Client: The target is a DUF1425 domain-containing protein. Where does my 79-residue minibinder sit on it?

Target sequence: MKTLIRCAGAVCLALACQGQALAQANPAPSYAASTGIAAKLAVRDSVRDLRVEALRSQRRNDVMVVQAEIANTSGLRSRLYYRFIWLDEGGMRVGDEEGWKPLDFLGHQTLPIKGTAFGPQASDFRIEMSAGRP

Starting binder: SPEQQRTERIIGYAFDEAMDISKLISSGKPPTPEKVEVAKELLKSLDEKIEYFKKKGNQQAANSLHLLKGVPEKYLRLQ

The two are predicted to dock like this:
């Protein structure tokens, strides 16, 4: 993963790993395009007044951790249901299916969501979202 | 299906571009003209793809892309 140089080998070893994910990331082809890995976001219902304002993905202790900050751009209260799906390199789900979690926004409130994978096999994810109870 | 796979790649690319901009926001560095243009181009691309998917009747893809607009929009508010 990781972002700017490029060629046949992602065999860049320790020296390049400090910075990472440099951008020459393969428009023809990119990792995401070449693997067919699915969309990171899957939004079932219109969530017209919500916006993702921050995204972070990293590995801590060899486990993937993903965080997003979601803003309610409306002055009205809003509810979101979300869950994470963790995927291995082959696109297969890792771990048990997560239940849907509710998240209630006050008007103009920004709230974080955070997911931690079950174990080190997860290398990709999706965040599913719904305005109504799924 | 090939159409679904293409849709997923489009959203995945947009997500990755939004993540790159989110890193810029988190860095605390002031926006530069070069990166401001990158954010503006992402917004333009998102708007075009949102309209494309709405016309195709793929509202879920349009919703996902619409949510992602928040990242470049936040970056542009920092200038």
């Amino acid at each position: 993963m990781k972002t700017l140089i490029r060629c046949a080998g992602a065999v860049c070893l320790a020296l390049a790993c400090q910075g990472q994910a440099l951008a020459q990331a393969n428009p023809a082809p990119s990792y995401a395009a070449s693997t067919g890995i699915a969309a990171k976001l899957a939004v079932r219902d219109s969530v017209r007044d919500l916006r993702v304002e921050a995204l972070r993905s990293q590995r801590r202790n060899d486990v993937m951790v993903v965080q997003a900050e979601i803003a309610n751009t409306s002055g009205l209260r809003s509810r979101l249901y979300y869950r994470f799906i963790w995927l291995d390199e082959g696109g297969m789900r890792v771990g048990d299916e997560e239940g849907w979690k509710p998240l209630d926004f006050l008007g103009h409130q920004t709230l974080p969501i955070k997911g931690t994978a079950f174990g080190p096999q997860a290398s990709d994810f999706r965040i599913e979202m719904s305005a109504g109870r799924p | 299906s090939p159409e679904q796979q293409r849709t997923e790649r489009i959203i995945g690319y947009a997500f990755d571009e939004a993540m790159d901009i989110s890193k810029l926001i988190s860095s605390g560095k002031p926006p530069t003209p070069e990166k401001v243009e990158v954010a503006k181009e992402l917004l333009k691309s998102l708007d075009e793809k949102i309209e494309y998917f709405k016309k195709k009747g793929n509202q879920q893809a349009a919703n996902s892309l619409h949510l992602l607009k928040g990242v470049p929009e936040k970056y542009l508010r920092l200038q």

Consultant: Binder helices 1 and 3 lie against the target's strands and neighbouring loops, mainly from target A39 to S57. Every structure and binding effect discussed here is computed, not measured.

Client: Taking that as the working design, what does L67K/K74E do?

Consultant: Predicted affinity falls sharply. Binder L67 rests against target V47, L50, R51 and V52, and binder K74 against target E53, but the variant cannot be placed reliably. Burying lysine among hydrophobic groups may be costly, as may bringing glutamate beside another acid.

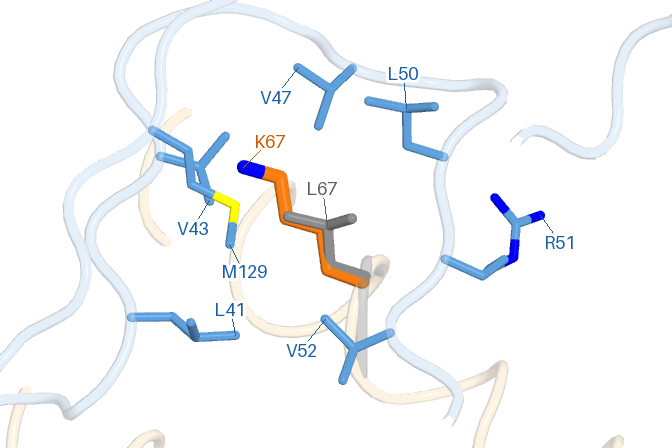
L67K near target V47, L50 and V52, with the old side chain gray, the new one orange and target residues blue. Only one of the repeated predictions is pictured each time, with dashes for its possible hydrogen bonds; a bond that most other predictions lack is treated as absent in the text.

Client: What about R6Q/I11G, in helix 1?

Consultant: Predicted affinity rises greatly, and this becomes the working design. Binder position 6 has no lasting contact before or after, while G11 gives up the contact of I11 with target A39. The binder shifts, so perhaps removing bulk lets it settle better, though neither swap is tested alone.

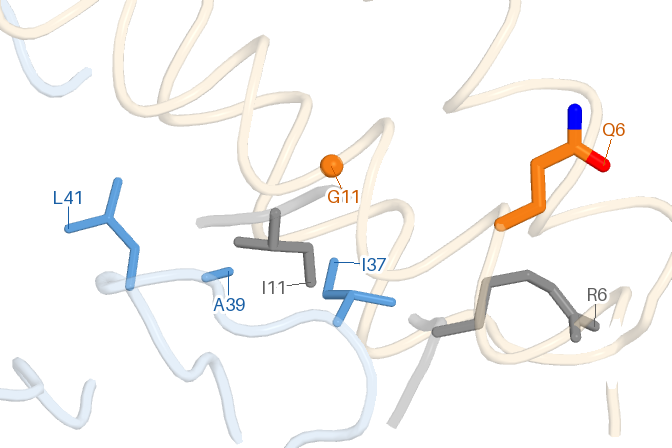
R6Q/I11G, with target I37, A39 and L41.

Client: With those carried forward, how does S64Y/L67Y fare?

Consultant: It is predicted to impair binding severely. Binder S64 hydrogen-bonds to the backbone of target L41, and binder L67 nestles against target V43, V47, L50 and R51. With the tyrosines, no dependable arrangement emerges, suggesting too little room for their rings.

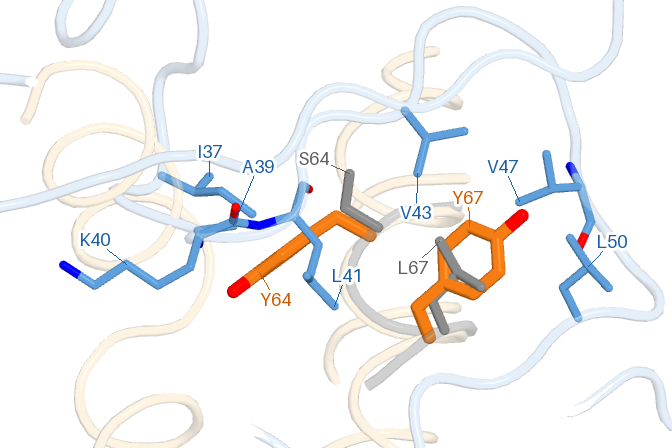
S64Y/L67Y beside target L41, V43, V47 and L50.

Client: And S22L/V71I?

Consultant: Predicted affinity falls. Binder L22 touches target A54 and L55 but lacks the serine hydroxyl that bonds to the L55 backbone. Binder I71 keeps valine's contacts with target V52 and E53. As the binder shifts, its H66 reaches target R48 and its L67 reaches target M129, apparently without making up the loss.

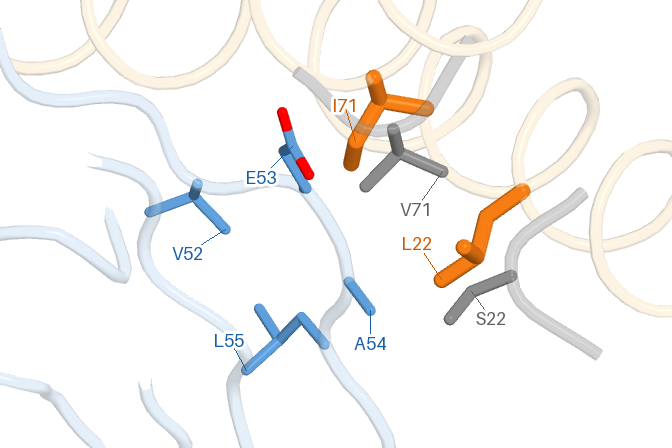
S22L/V71I along target V52, E53, A54 and L55.

Client: The next trial is F15L/L67I. What happens?

Consultant: Predicted affinity falls a long way. In a shifted complex, binder L15 keeps phenylalanine's contact with target K40 but loses L55. Binder I67 retains the backbone bond to target V52 and leans on that residue, yet loses V43 and V47. Being hydrophobic seems insufficient without the matching reach and branching.

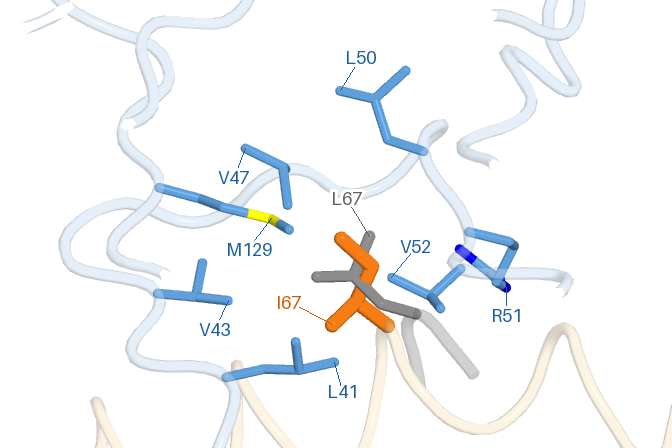
L67I among target V43, V47, L50 and V52.

Client: What comes of F15W/L67R?

Consultant: The pair is predicted to impair binding greatly. The binder sits differently, and neither new residue holds on to the target, whereas binder F15 meets target K40 and L55, and binder L67 the patch around target V47. Tryptophan may be too bulky, and arginine's charge poorly suited to that patch.

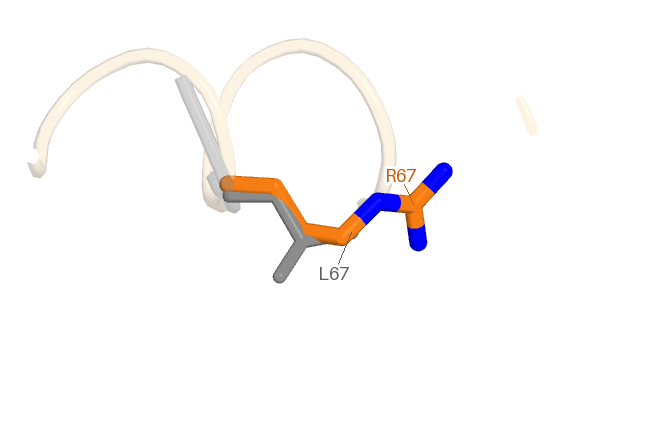
The binder's L67R swap.

Client: How about N63D/S64Y?

Consultant: Predicted affinity falls steeply. Binder N63 lies against target V43 and binder S64 against target L41, while the variant's placement is uncertain. Both trials containing S64Y end this way, which fits crowding near the target backbone, although each includes another swap.

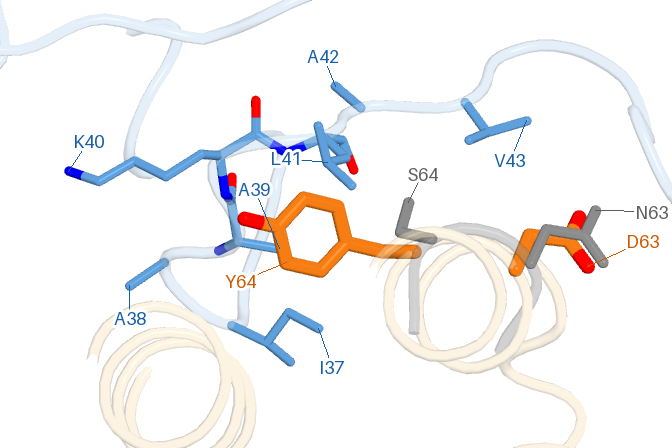
N63D/S64Y near target L41, A42 and V43.

Client: What does A61F/G70H give?

Consultant: A large fall in predicted affinity. Binder A61 has no persistent contact, and binder G70 only grazes target R51, V52 and E53. The variant has no trustworthy bound structure to inspect, but glycine's lack of a side chain may be what lets helix 3 approach that strand.

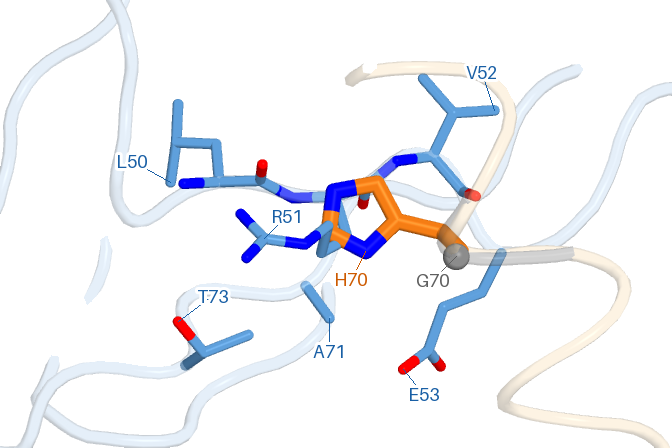
G70H facing target R51, V52 and E53.

Client: And M19L/S22N?

Consultant: These swaps are predicted to impair binding heavily. Binder N22 preserves the hydrogen bond to target L55's backbone, but binder L19 loses methionine's contact with L55. The binder moves, gaining contacts with target R48 and M129. Methionine's longer reach may matter, though asparagine could also displace the helix.

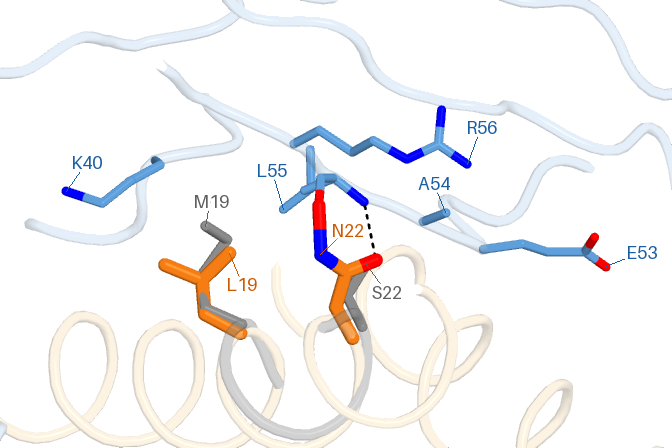
M19L/S22N with target A54, L55 and R56.

Client: Where does L67W/G70A lead?

Consultant: Predicted affinity falls far below the working design's. Binder L67 and G70 both border target R51, and after the swaps no clear binding mode appears. Enlarging both plausibly pushes helix 3 off the strand.

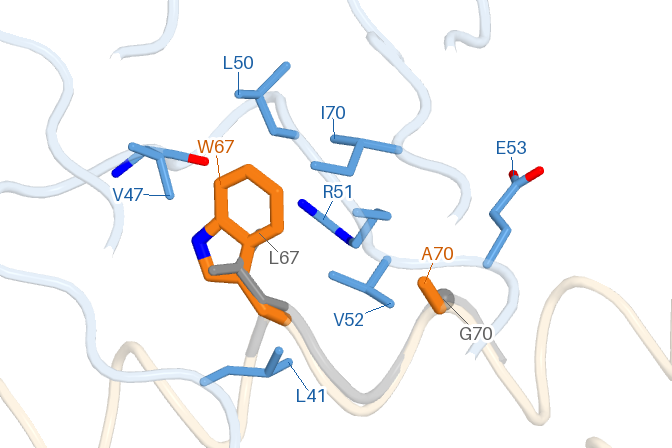
L67W/G70A near target L50, R51 and V52.

Client: What is the result for Q60W/L67D?

Consultant: It is predicted to impair binding drastically. Binder Q60 merely brushes target V43 and R44, while binder L67 occupies the hydrophobic patch. The new contacts cannot be assigned, but aspartate would probably pay dearly for shedding water there. Tryptophan's share is unknown.

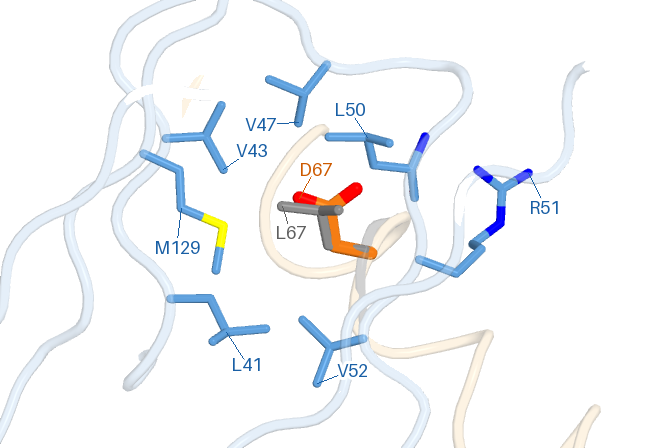
L67D amid target V43, V47, L50 and V52.

Client: How does S26D/K74R compare?

Consultant: It is predicted to improve binding, so both swaps join the working design. Binder S26 hardly reaches target R56, whereas D26 forms a salt bridge with it. Binder R74 keeps lysine's contact with target E53 and salt bridge to E69, adding a hydrogen bond to the E53 backbone. With a shift, binder S22 also settles against target L55. Either swap, or both, could supply the gain.

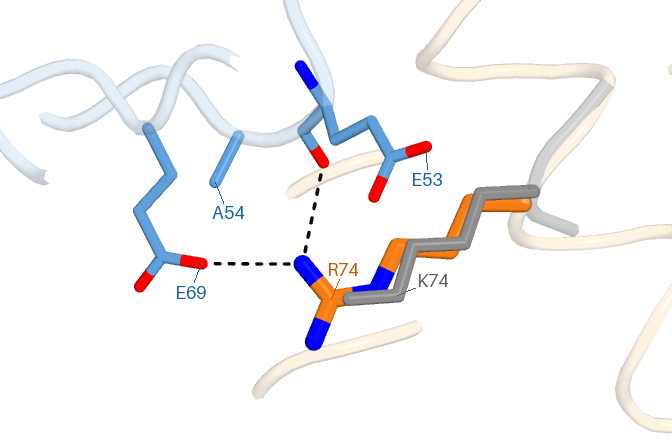
K74R beside target E53, A54 and E69.

Client: From there, what about R9Y/F15K?

Consultant: Predicted affinity falls sharply. Binder position 9 has no regular partner either way. Binder F15 now covers target A39, K40, L55 and F125; of these, K15 keeps only F125, in a different binding arrangement. It pairs with target D124 but approaches the like-charged R126, seemingly a poor exchange for the ring's packing.

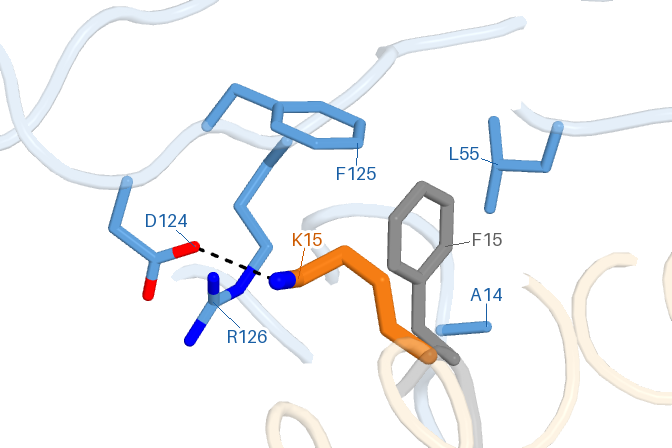
F15K with target L55, D124, F125 and R126.

Client: And F15I/N58L?

Consultant: This trial is predicted to impair binding greatly. Binder I15 retains only target L55, and binder L58, in a loop, loses asparagine's faint touch on target T35 and G36. The shifted binder also loses the packing of its S22 on target L55 and its L67 on target R51. Isoleucine probably cannot span the surface that phenylalanine does.

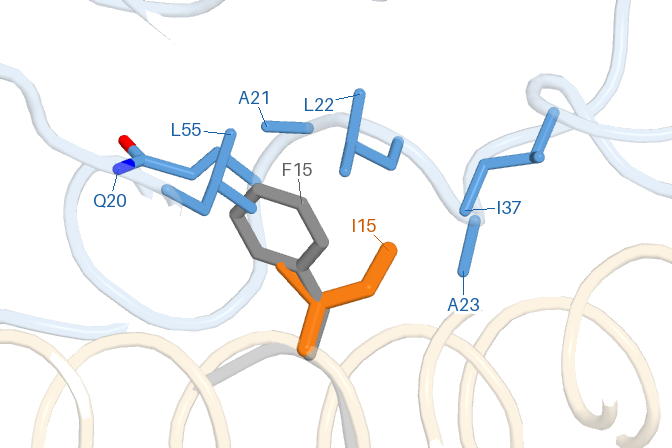
F15I with target I37 and L55.

Client: What follows from R9E/L65H?

Consultant: Predicted affinity falls by a wide margin. Binder position 9 again lacks a steady contact, while binder H65 loses leucine's contact with target A38 as the complex shifts. A more polar ring may suit that spot poorly, but this small loss hardly explains so large an effect.

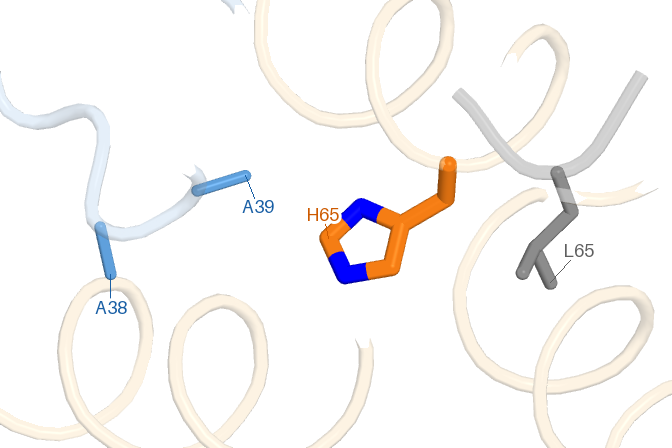
L65H near target A38 and A39.

Client: How does L67F/R74G turn out?

Consultant: It is predicted to impair binding severely, leaving no well-defined complex. Glycine removes the binder side chain that engages target E53 and E69, and a rigid phenyl ring may not fit leucine's place among target V47, L50 and V52.

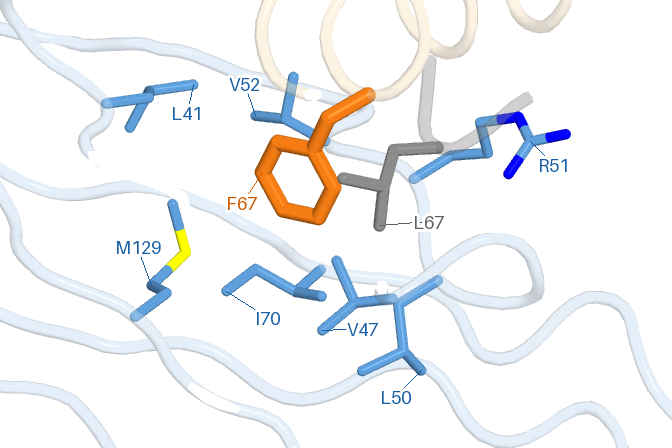
L67F among target V47, L50, V52 and M129.

Client: Which design is best overall?

Consultant: The one carrying R6Q/I11G/S26D/K74R, whose predicted affinity is far above that of the start.

Its sequence: SPEQQQTERIGGYAFDEAMDISKLIDSGKPPTPEKVEVAKELLKSLDEKIEYFKKKGNQQAANSLHLLKGVPERYLRLQ

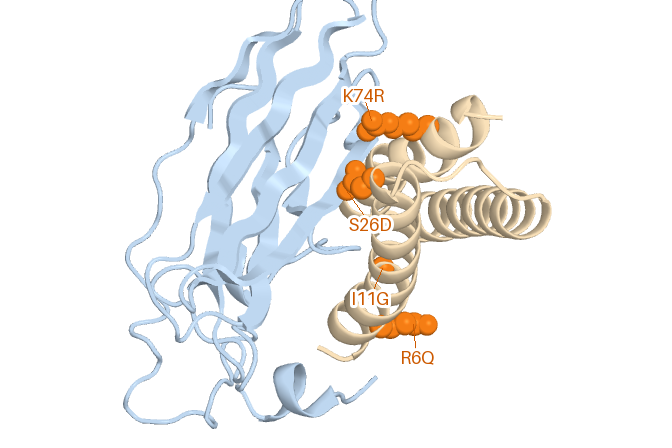
The final complex, with the target pale blue, the binder pale orange and the side chains changed by R6Q/I11G/S26D/K74R as orange spheres.

Client: So what does this target want from a binder?

Consultant: The predictions favor closely fitted hydrophobic anchors: binder L67 against target V47, L50 and V52, and binder F15 across target A39, K40, L55 and F125. Binder M19 and L65 add support at target L55 and A38, respectively. Small residues appear preferable where the helices approach the target's backbone: serines at binder 22 and 64 for hydrogen bonding, and perhaps glycines at 11 and 70. The backbones of binder L67 and V71 also bond to target V52.

Around this core, the modelled interface pairs opposite charges: binder E8, D26 and E73 with target R126, R56 and R51, and binder R74 and R77 with target E69 and E53. The predictions argue against charge, aromatic bulk or altered branching at binder 67, against replacing F15, and against enlarging 22, 64 or 70. Since every trial pairs its swaps, these single-position preferences remain inferences.